Computed Design of a Nanobody Against an Alphaproteobacterial Transcriptional Regulator

The target is a transcriptional regulator from Alphaproteobacteria; the sequence shown may be one domain of it.

Target sequence: MTTVSTICDTLGRRAIADRVGVGLTTVSNAATSNCFPAKWYILIKAMCDEEGIECPMYLFSFVASSPVNRQQCEAVPSSEDAA

Starting design, a nanobody numbered sequentially along its chain: QVQLVESGGGLVQAGGSLRLSCAVSGRTFRVLLLGWFRQAPGKEREFVAGILVLPGVTYVADSAKGRFTISRDNAKNSVYLQMDSLKPEDTALYYCAALTSAASDSFDRVEDYDYWGQGTQVTVSS

Structure prediction before any mutation:
Amino acid sequence: MTTVSTICDTLGRRAIADRVGVGLTTVSNAATSNCFPAKWYILIKAMCDEEGIECPMYLFSFVASSPVNRQQCEAVPSSEDAA
Amino acid sequence: QVQLVESGGGLVQAGGSLRLSCAVSGRTFRVLLLGWFRQAPGKEREFVAGILVLPGVTYVADSAKGRFTISRDNAKNSVYLQMDSLKPEDTALYYCAALTSAASDSFDRVEDYDYWGQGTQVTVSS
Repeated sequence: MTTVSTICDTLGRRAIADRVGVGLTTVSNAATSNCFPAKWYILIKAMCDEEGIECPMYLFSFVASSPVNRQQCEAVPSSEDAA
Repeated sequence: QVQLVESGGGLVQAGGSLRLSCAVSGRTFRVLLLGWFRQAPGKEREFVAGILVLPGVTYVADSAKGRFTISRDNAKNSVYLQMDSLKPEDTALYYCAALTSAASDSFDRVEDYDYWGQGTQVTVSS
């Protein structure tokens, strides 16, 4: 099961922080909430492609700009298919 | 460096339409988000609409929802703002802007955008 934490473990939190241009705490907060900021997608996707790992879009907060929506990701889709 | 050049502004009657264009050049691989802002006389520059370079998700300010549409042409490195049902209160200098830093989680703050065009004037007569 791919989560923000599994991506962070694979890529390295410092590597993510450096690529994105944020502090380690900010990366850890994304992992804790299981939600990457939407602006990170192009950068995290590139890192995942370099490592050959999955980068699911549902781990990113693409919902329309609202304070409520920026706090929520669809952590796991309610699909009955195997992940 | 990223360069932005706006065009398509002009004078239009209330209820009319305009399409603004923004040509984006330079080190465009650094751009995370492209946006349109506007500034009316005596007011602060305000967010109108934005688009994530990838995966193309759009954001539109409440004042423009249902009337303005932002879009992007990847092949031409161009961003567009289709403005319909224009009102006199839409009169402003419209700026294209590029955001290259992921440090903030917001998309509508002027101070988060690193590169700006010169602006194109839109005037809506009543």

The structures are computed, and every effect on binding comes from a model's scoring of the predicted interface, not from an experiment.

1. The first variant carries L54F/P55Y, two neighboring replacements in CDR2 of the binder. In the starting design, which is the first running best, L54 lies against target residues Y41 and I42, while P55 sits among Y41, M57 and F62. The pair is predicted to impair binding severely, and the starting design is kept. The model no longer places either new side chain with confidence, so no new contacts can be read. Both replacements are larger and aromatic, and crowding is a plausible reason, though the pair does not show which residue matters more.

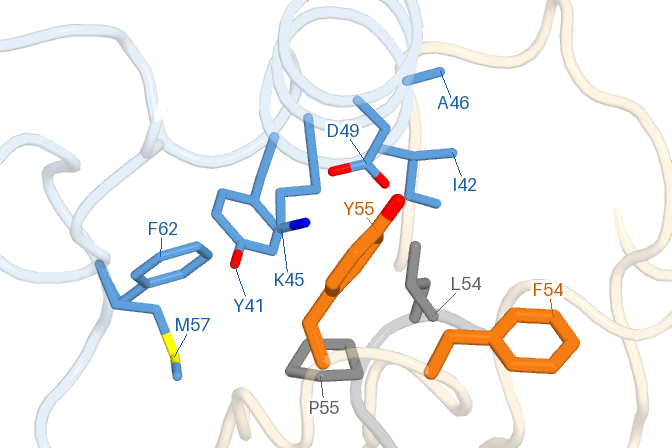
Close-up of L54F/P55Y near target residues Y41, I42, M57 and F62, with the old side chains in gray, the new ones in orange and the target's residues in blue. In every panel, a dashed line is a polar contact in that particular model; the text goes by what most predictions agree on, which may be fewer bonds.

2. The next variant joins R30I in CDR1 to F107T in CDR3. Neither R30 nor F107 has a lasting contact with the target in the running best. Together the replacements are predicted to improve binding, and the variant becomes the new running best. I30 now rests against I42 and L43 of the target, whereas T107 still touches nothing there. An uncharged, branched side chain suits these two hydrophobic residues better than arginine does, which may explain the gain; the share due to F107T remains unknown.

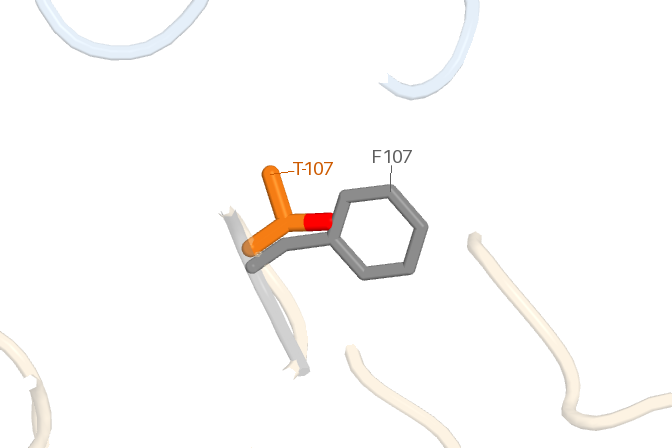
Close-up of F107T, with the old binder laid onto the new pose and no target residue close enough to be drawn.

3. D105H/S106D changes two adjacent CDR3 residues. In the running best, D105 makes only marginal contact with the target's K39, and S106 hydrogen-bonds to K39 through its backbone. The variant is predicted to destabilize the complex, so both replacements are dropped. H105 stays at the margin of K39 and D106 keeps the backbone bond. The binder's A102 even gains a backbone hydrogen bond to W40, and S104 gains a further one to K39, but I30 loses its contact with I42. That lost hydrophobic contact may contribute, yet the contacts as a whole do not fully explain the result.

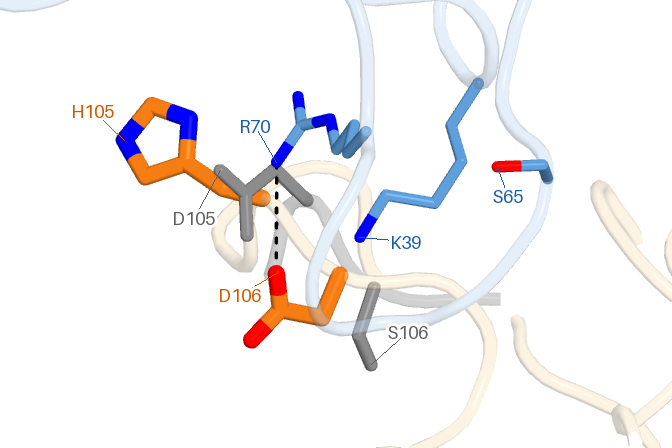
Close-up of D105H/S106D, with target residues K39, S65 and R70 drawn.

4. I30E/V57T places a charged residue in CDR1 and a polar one in CDR2. Before the change, I30 touches I42 and L43, and V57 lies against F62. Binding is predicted to be impaired, and the running best stands. E30 has no lasting contact with the target, while T57 still reaches F62 and A102 gains a backbone hydrogen bond to W40. The likelier weakness is at position 30, where a negative charge is a poor match for two hydrophobic residues, but the variant does not separate the two effects.

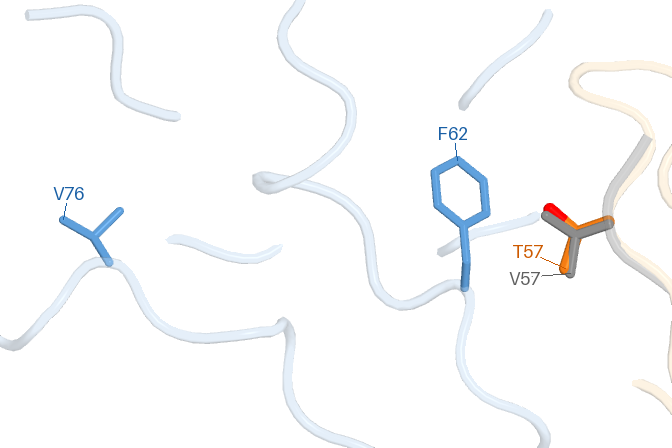
Close-up of V57T beside target residues F62 and V76.

5. P55S/S104E pairs a CDR2 replacement with one in CDR3. P55 sits among Y41, M57 and F62; S104 holds K39 by a backbone hydrogen bond. This variant, too, is set aside: the complex is predicted to be strongly destabilized. Neither S55 nor E104 is placed confidently. Serine is smaller and more polar than proline, which may suit the largely hydrophobic surroundings of position 55 less well. What E104 contributes cannot be told from this pair.

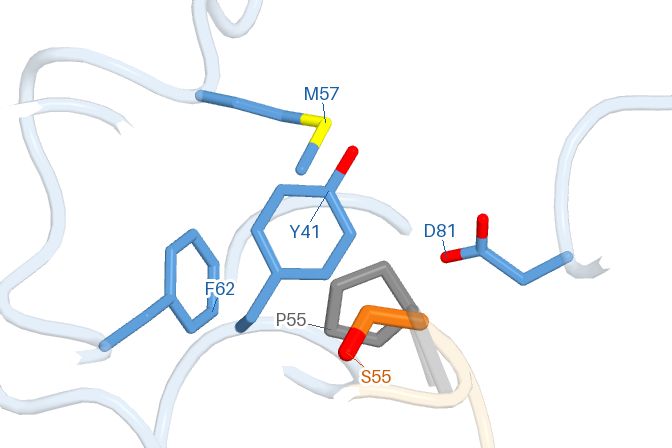
Close-up of P55S, with the variant laid onto the earlier design's pose and target residues Y41, M57, F62 and D81 drawn.

6. L54I/S104Y exchanges one hydrophobic residue for another in CDR2 and adds an aromatic ring in CDR3. L54 contacts Y41 and I42, and S104 again supplies its backbone bond to K39. The prediction is a large loss of binding, and the running best is unchanged. The model offers no reliable position for I54 or Y104. Isoleucine matches leucine in hydrophobicity but branches differently, and tyrosine is far bulkier than serine; either change of shape could be responsible.

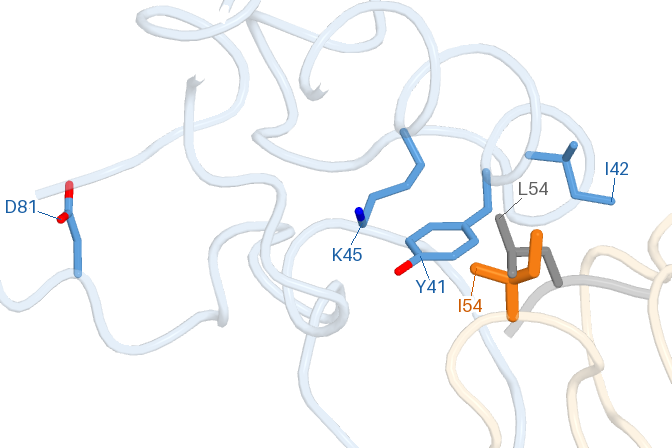
Close-up of L54I, with target residues Y41, I42, K45 and D81 drawn.

7. P55I is a single replacement, so its effect can be read directly. P55 lies against Y41, M57 and F62 of the target. Replacing it is predicted to impair binding severely, and P55 is retained. The placement of I55 is too uncertain to show any contacts. Since isoleucine is also hydrophobic, that property alone does not appear to be enough here; proline's compact, rigid ring may matter as well.

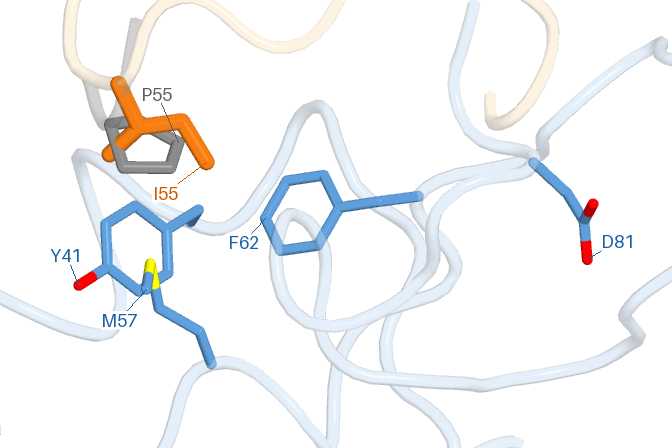
Close-up of P55I, with target residues Y41, M57, F62 and D81 drawn.

8. L32V/Y59R alters CDR1 and the end of CDR2. L32 rests on the target's L43, and the side chain of Y59 hydrogen-bonds to the backbone of F62. The complex is predicted to be greatly destabilized, and neither replacement is carried forward. Both new residues lack a trustworthy placement. Valine is shorter than leucine, and arginine trades an aromatic ring for a flexible, charged chain, so either could cost contact, but the pair cannot say which does.

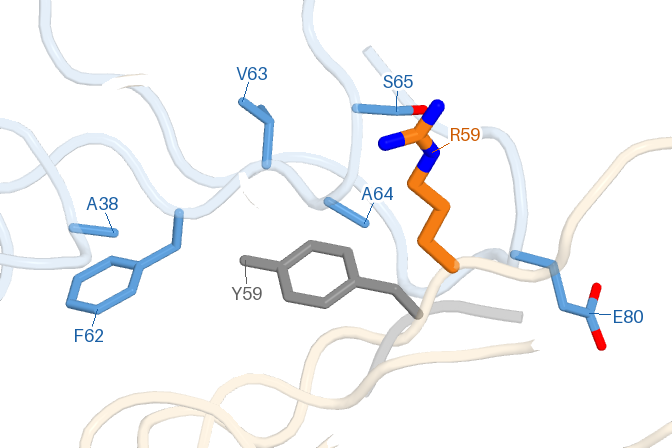
Close-up of Y59R, with target residues A38, F62, V63, A64, S65 and E80 drawn.

9. L52I/P55Y combines two CDR2 replacements. L52 spans A38, K39 and F62, while P55 touches Y41, M57 and F62. Predicted binding falls sharply, leaving the running best in place. No dependable contacts emerge for I52 or Y55. Tyrosine is much larger than proline, and crowding at position 55 is again a reasonable suspicion; the part played by L52I stays open.

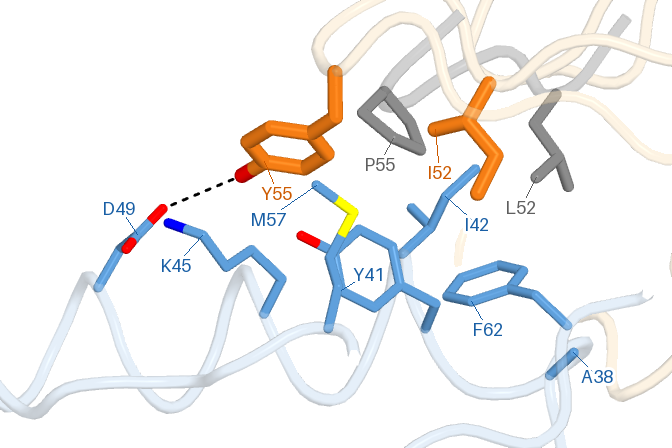
Close-up of L52I/P55Y, with target residues A38, K45, Y41, M57 and F62 among those drawn.

10. L99W/S104M acts within CDR3, where both residues face the same target lysine: L99 lies against K39, and S104 hydrogen-bonds to it through the backbone. The variant is predicted to impair binding by a wide margin and is not adopted. W99 and M104 are both left without a clear position. Each is larger than the residue it replaces, so crowding around K39 is possible, with no way to divide the effect.

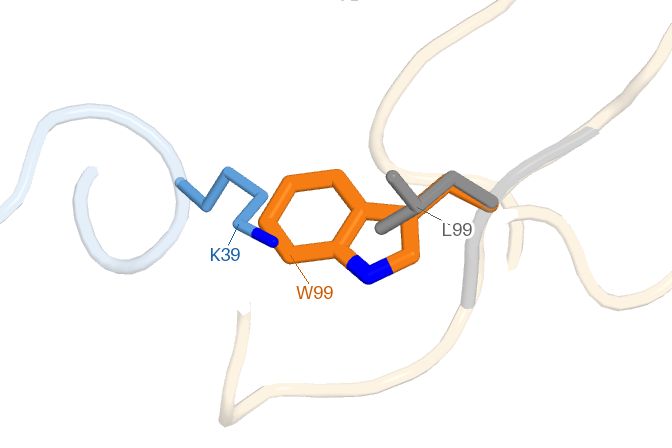
Close-up of L99W beside target residue K39, with the variant laid onto the earlier design's pose.

11. D105Y stands alone in CDR3. D105 has only a marginal contact with K39 in the running best. Even so, its replacement is predicted to destabilize the complex severely, and D105 stays. Y105 cannot be located with confidence. The change removes a negative charge near a lysine and adds a bulky ring, and either may be at fault.

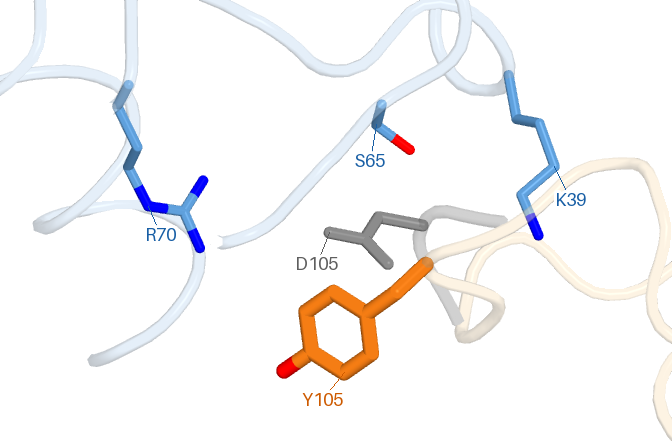
Close-up of D105Y, with the variant laid onto the earlier design's pose and target residues K39, S65 and R70 drawn.

12. I30A/A103D shortens a CDR1 side chain and adds a charge in CDR3. I30 contacts I42 and L43; A103 only grazes V22. The outcome is a predicted impairment of binding, plain but not among the largest, and the running best holds. A30 no longer makes a lasting contact, while D103 lightly meets G21 and V22. Alanine is probably too short to replace isoleucine's hydrophobic contact, although A103D may also contribute.

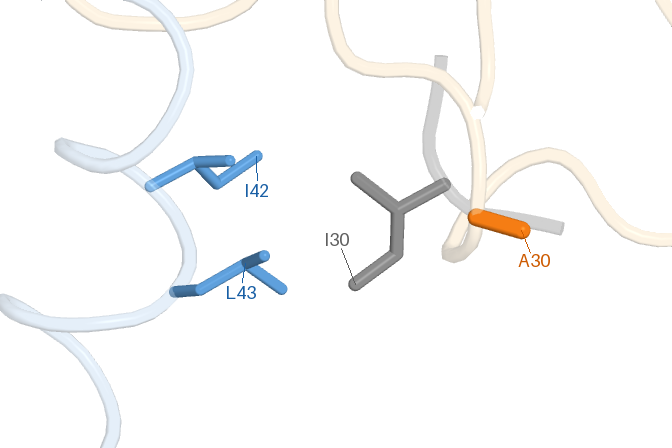
Close-up of I30A beside target residues I42 and L43.

13. I30F tests position 30 by itself, where I30 touches I42 and L43. Phenylalanine is predicted to destabilize the complex strongly, so isoleucine is kept. F30 has no lasting contact with the target, and the binder's predicted placement shifts. The ring is hydrophobic but larger and flat, and it may not fit where the branched isoleucine does.

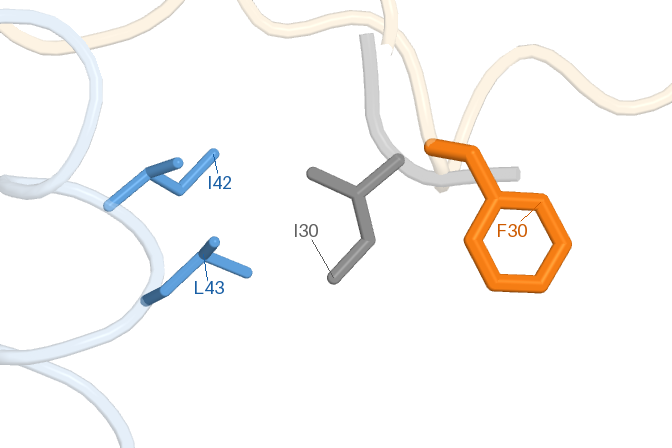
Close-up of I30F beside target residues I42 and L43.

14. G56E/V57A changes adjacent CDR2 residues. G56 has no lasting target contact, and V57 lies against F62. Together they are predicted to cause a large loss of binding, and both original residues remain. Neither E56 nor A57 is confidently positioned. Alanine offers F62 less hydrophobic surface than valine, while glutamate brings bulk and charge to a position that had no side chain; the two effects are not separated.

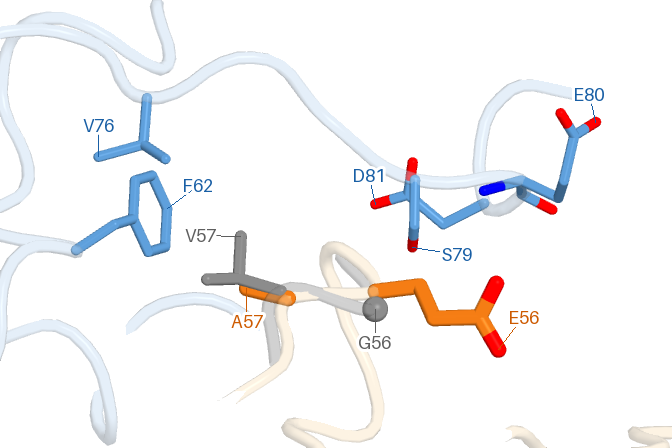
Close-up of G56E/V57A, with the variant laid onto the earlier design's pose and target residues F62, V76, S79, E80 and D81 drawn.

15. L32V/P55D spans CDR1 and CDR2. L32 rests on L43, and P55 sits among Y41, M57 and F62. The complex is predicted to be strongly destabilized, and the variant is discarded. The model is unsure where V32 and D55 lie. A charged aspartate is a poor substitute for proline beside these largely hydrophobic residues, though the shorter V32 may share the blame.

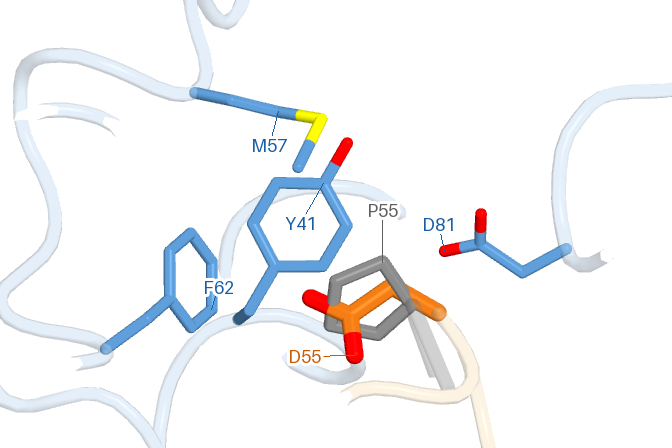
Close-up of P55D, with the variant laid onto the earlier design's pose and target residues Y41, M57, F62 and D81 drawn.

16. L52I/A103L keeps position 52 hydrophobic and enlarges position 103. L52 touches A38, K39 and F62, whereas A103 just reaches V22. Binding is predicted to be severely impaired, and the running best is retained. I52 and L103 have no reliable contacts. The different branching at 52 or the added bulk at 103 could be the cause; the pair leaves this unresolved.

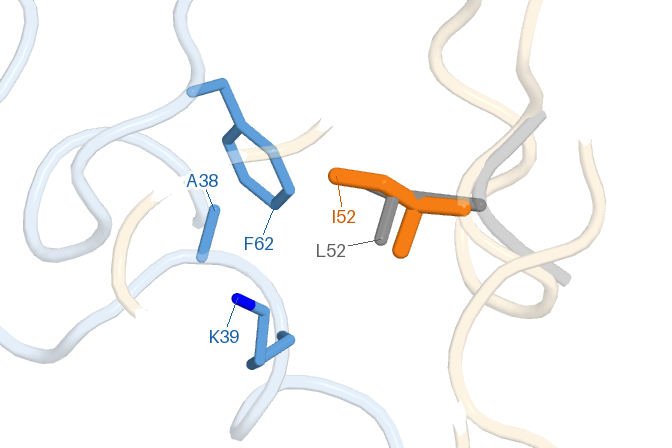
Close-up of L52I, with target residues A38, K39 and F62 drawn.

17. L99D puts an acidic residue in CDR3 where L99 lies against the target's K39. This single replacement is predicted to improve binding, and it becomes the new running best. D99 forms a salt bridge with K39. Elsewhere in CDR3, S101 gains a backbone hydrogen bond to K39, and D105 now rests against P37. The attraction between aspartate's negative charge and lysine's positive charge is the likely reason.

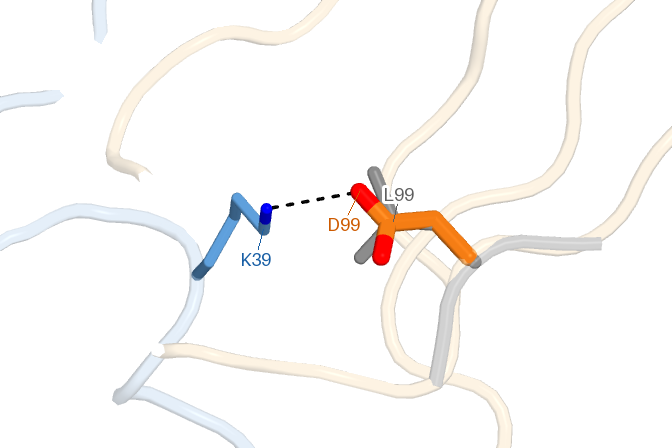
Close-up of L99D beside target residue K39.

The overall best is this last variant, which differs from the starting design by R30I, F107T and L99D. It is predicted to bind far better than the start, although confidence in its modelled interface is only moderate.

Final design: QVQLVESGGGLVQAGGSLRLSCAVSGRTFIVLLLGWFRQAPGKEREFVAGILVLPGVTYVADSAKGRFTISRDNAKNSVYLQMDSLKPEDTALYYCAADTSAASDSTDRVEDYDYWGQGTQVTVSS

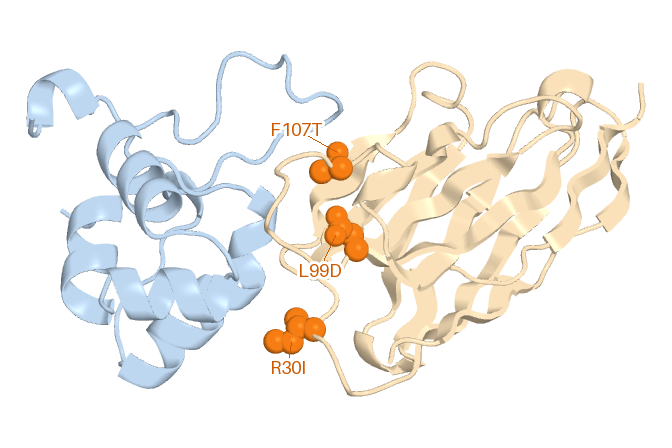
The whole final complex, with the target in pale blue, the binder in pale orange and the side chains that differ from the start as orange spheres.

What this target wants from a binder, as far as the predictions show, is a hydrophobic surface from CDR1 and CDR2 beside a polar, acidic CDR3. They favor isoleucine at position 30, against I42 and L43. Phenylalanine fares badly there on its own, and glutamate and alanine lose the contact in paired variants. Proline is favored at 55, among Y41, M57 and F62: isoleucine alone is costly, and tyrosine, serine and aspartate all appear in poor pairs. Leucines at 32, 52 and 54 and valine at 57 are best kept, but more tentatively, since they were only changed alongside other residues. The same doubt applies to Y59.

Around K39, the predictions favor aspartate at 99, where it pairs with the lysine's charge, and aspartate at 105, where tyrosine alone is damaging. S101, S104 and S106 add backbone hydrogen bonds to K39. Larger residues at 104 appear only in poor pairs, so the small serine is the cautious choice. The main things to avoid are charge against the hydrophobic patch, added bulk at 55, and the assumption that one hydrophobic residue can stand in for another.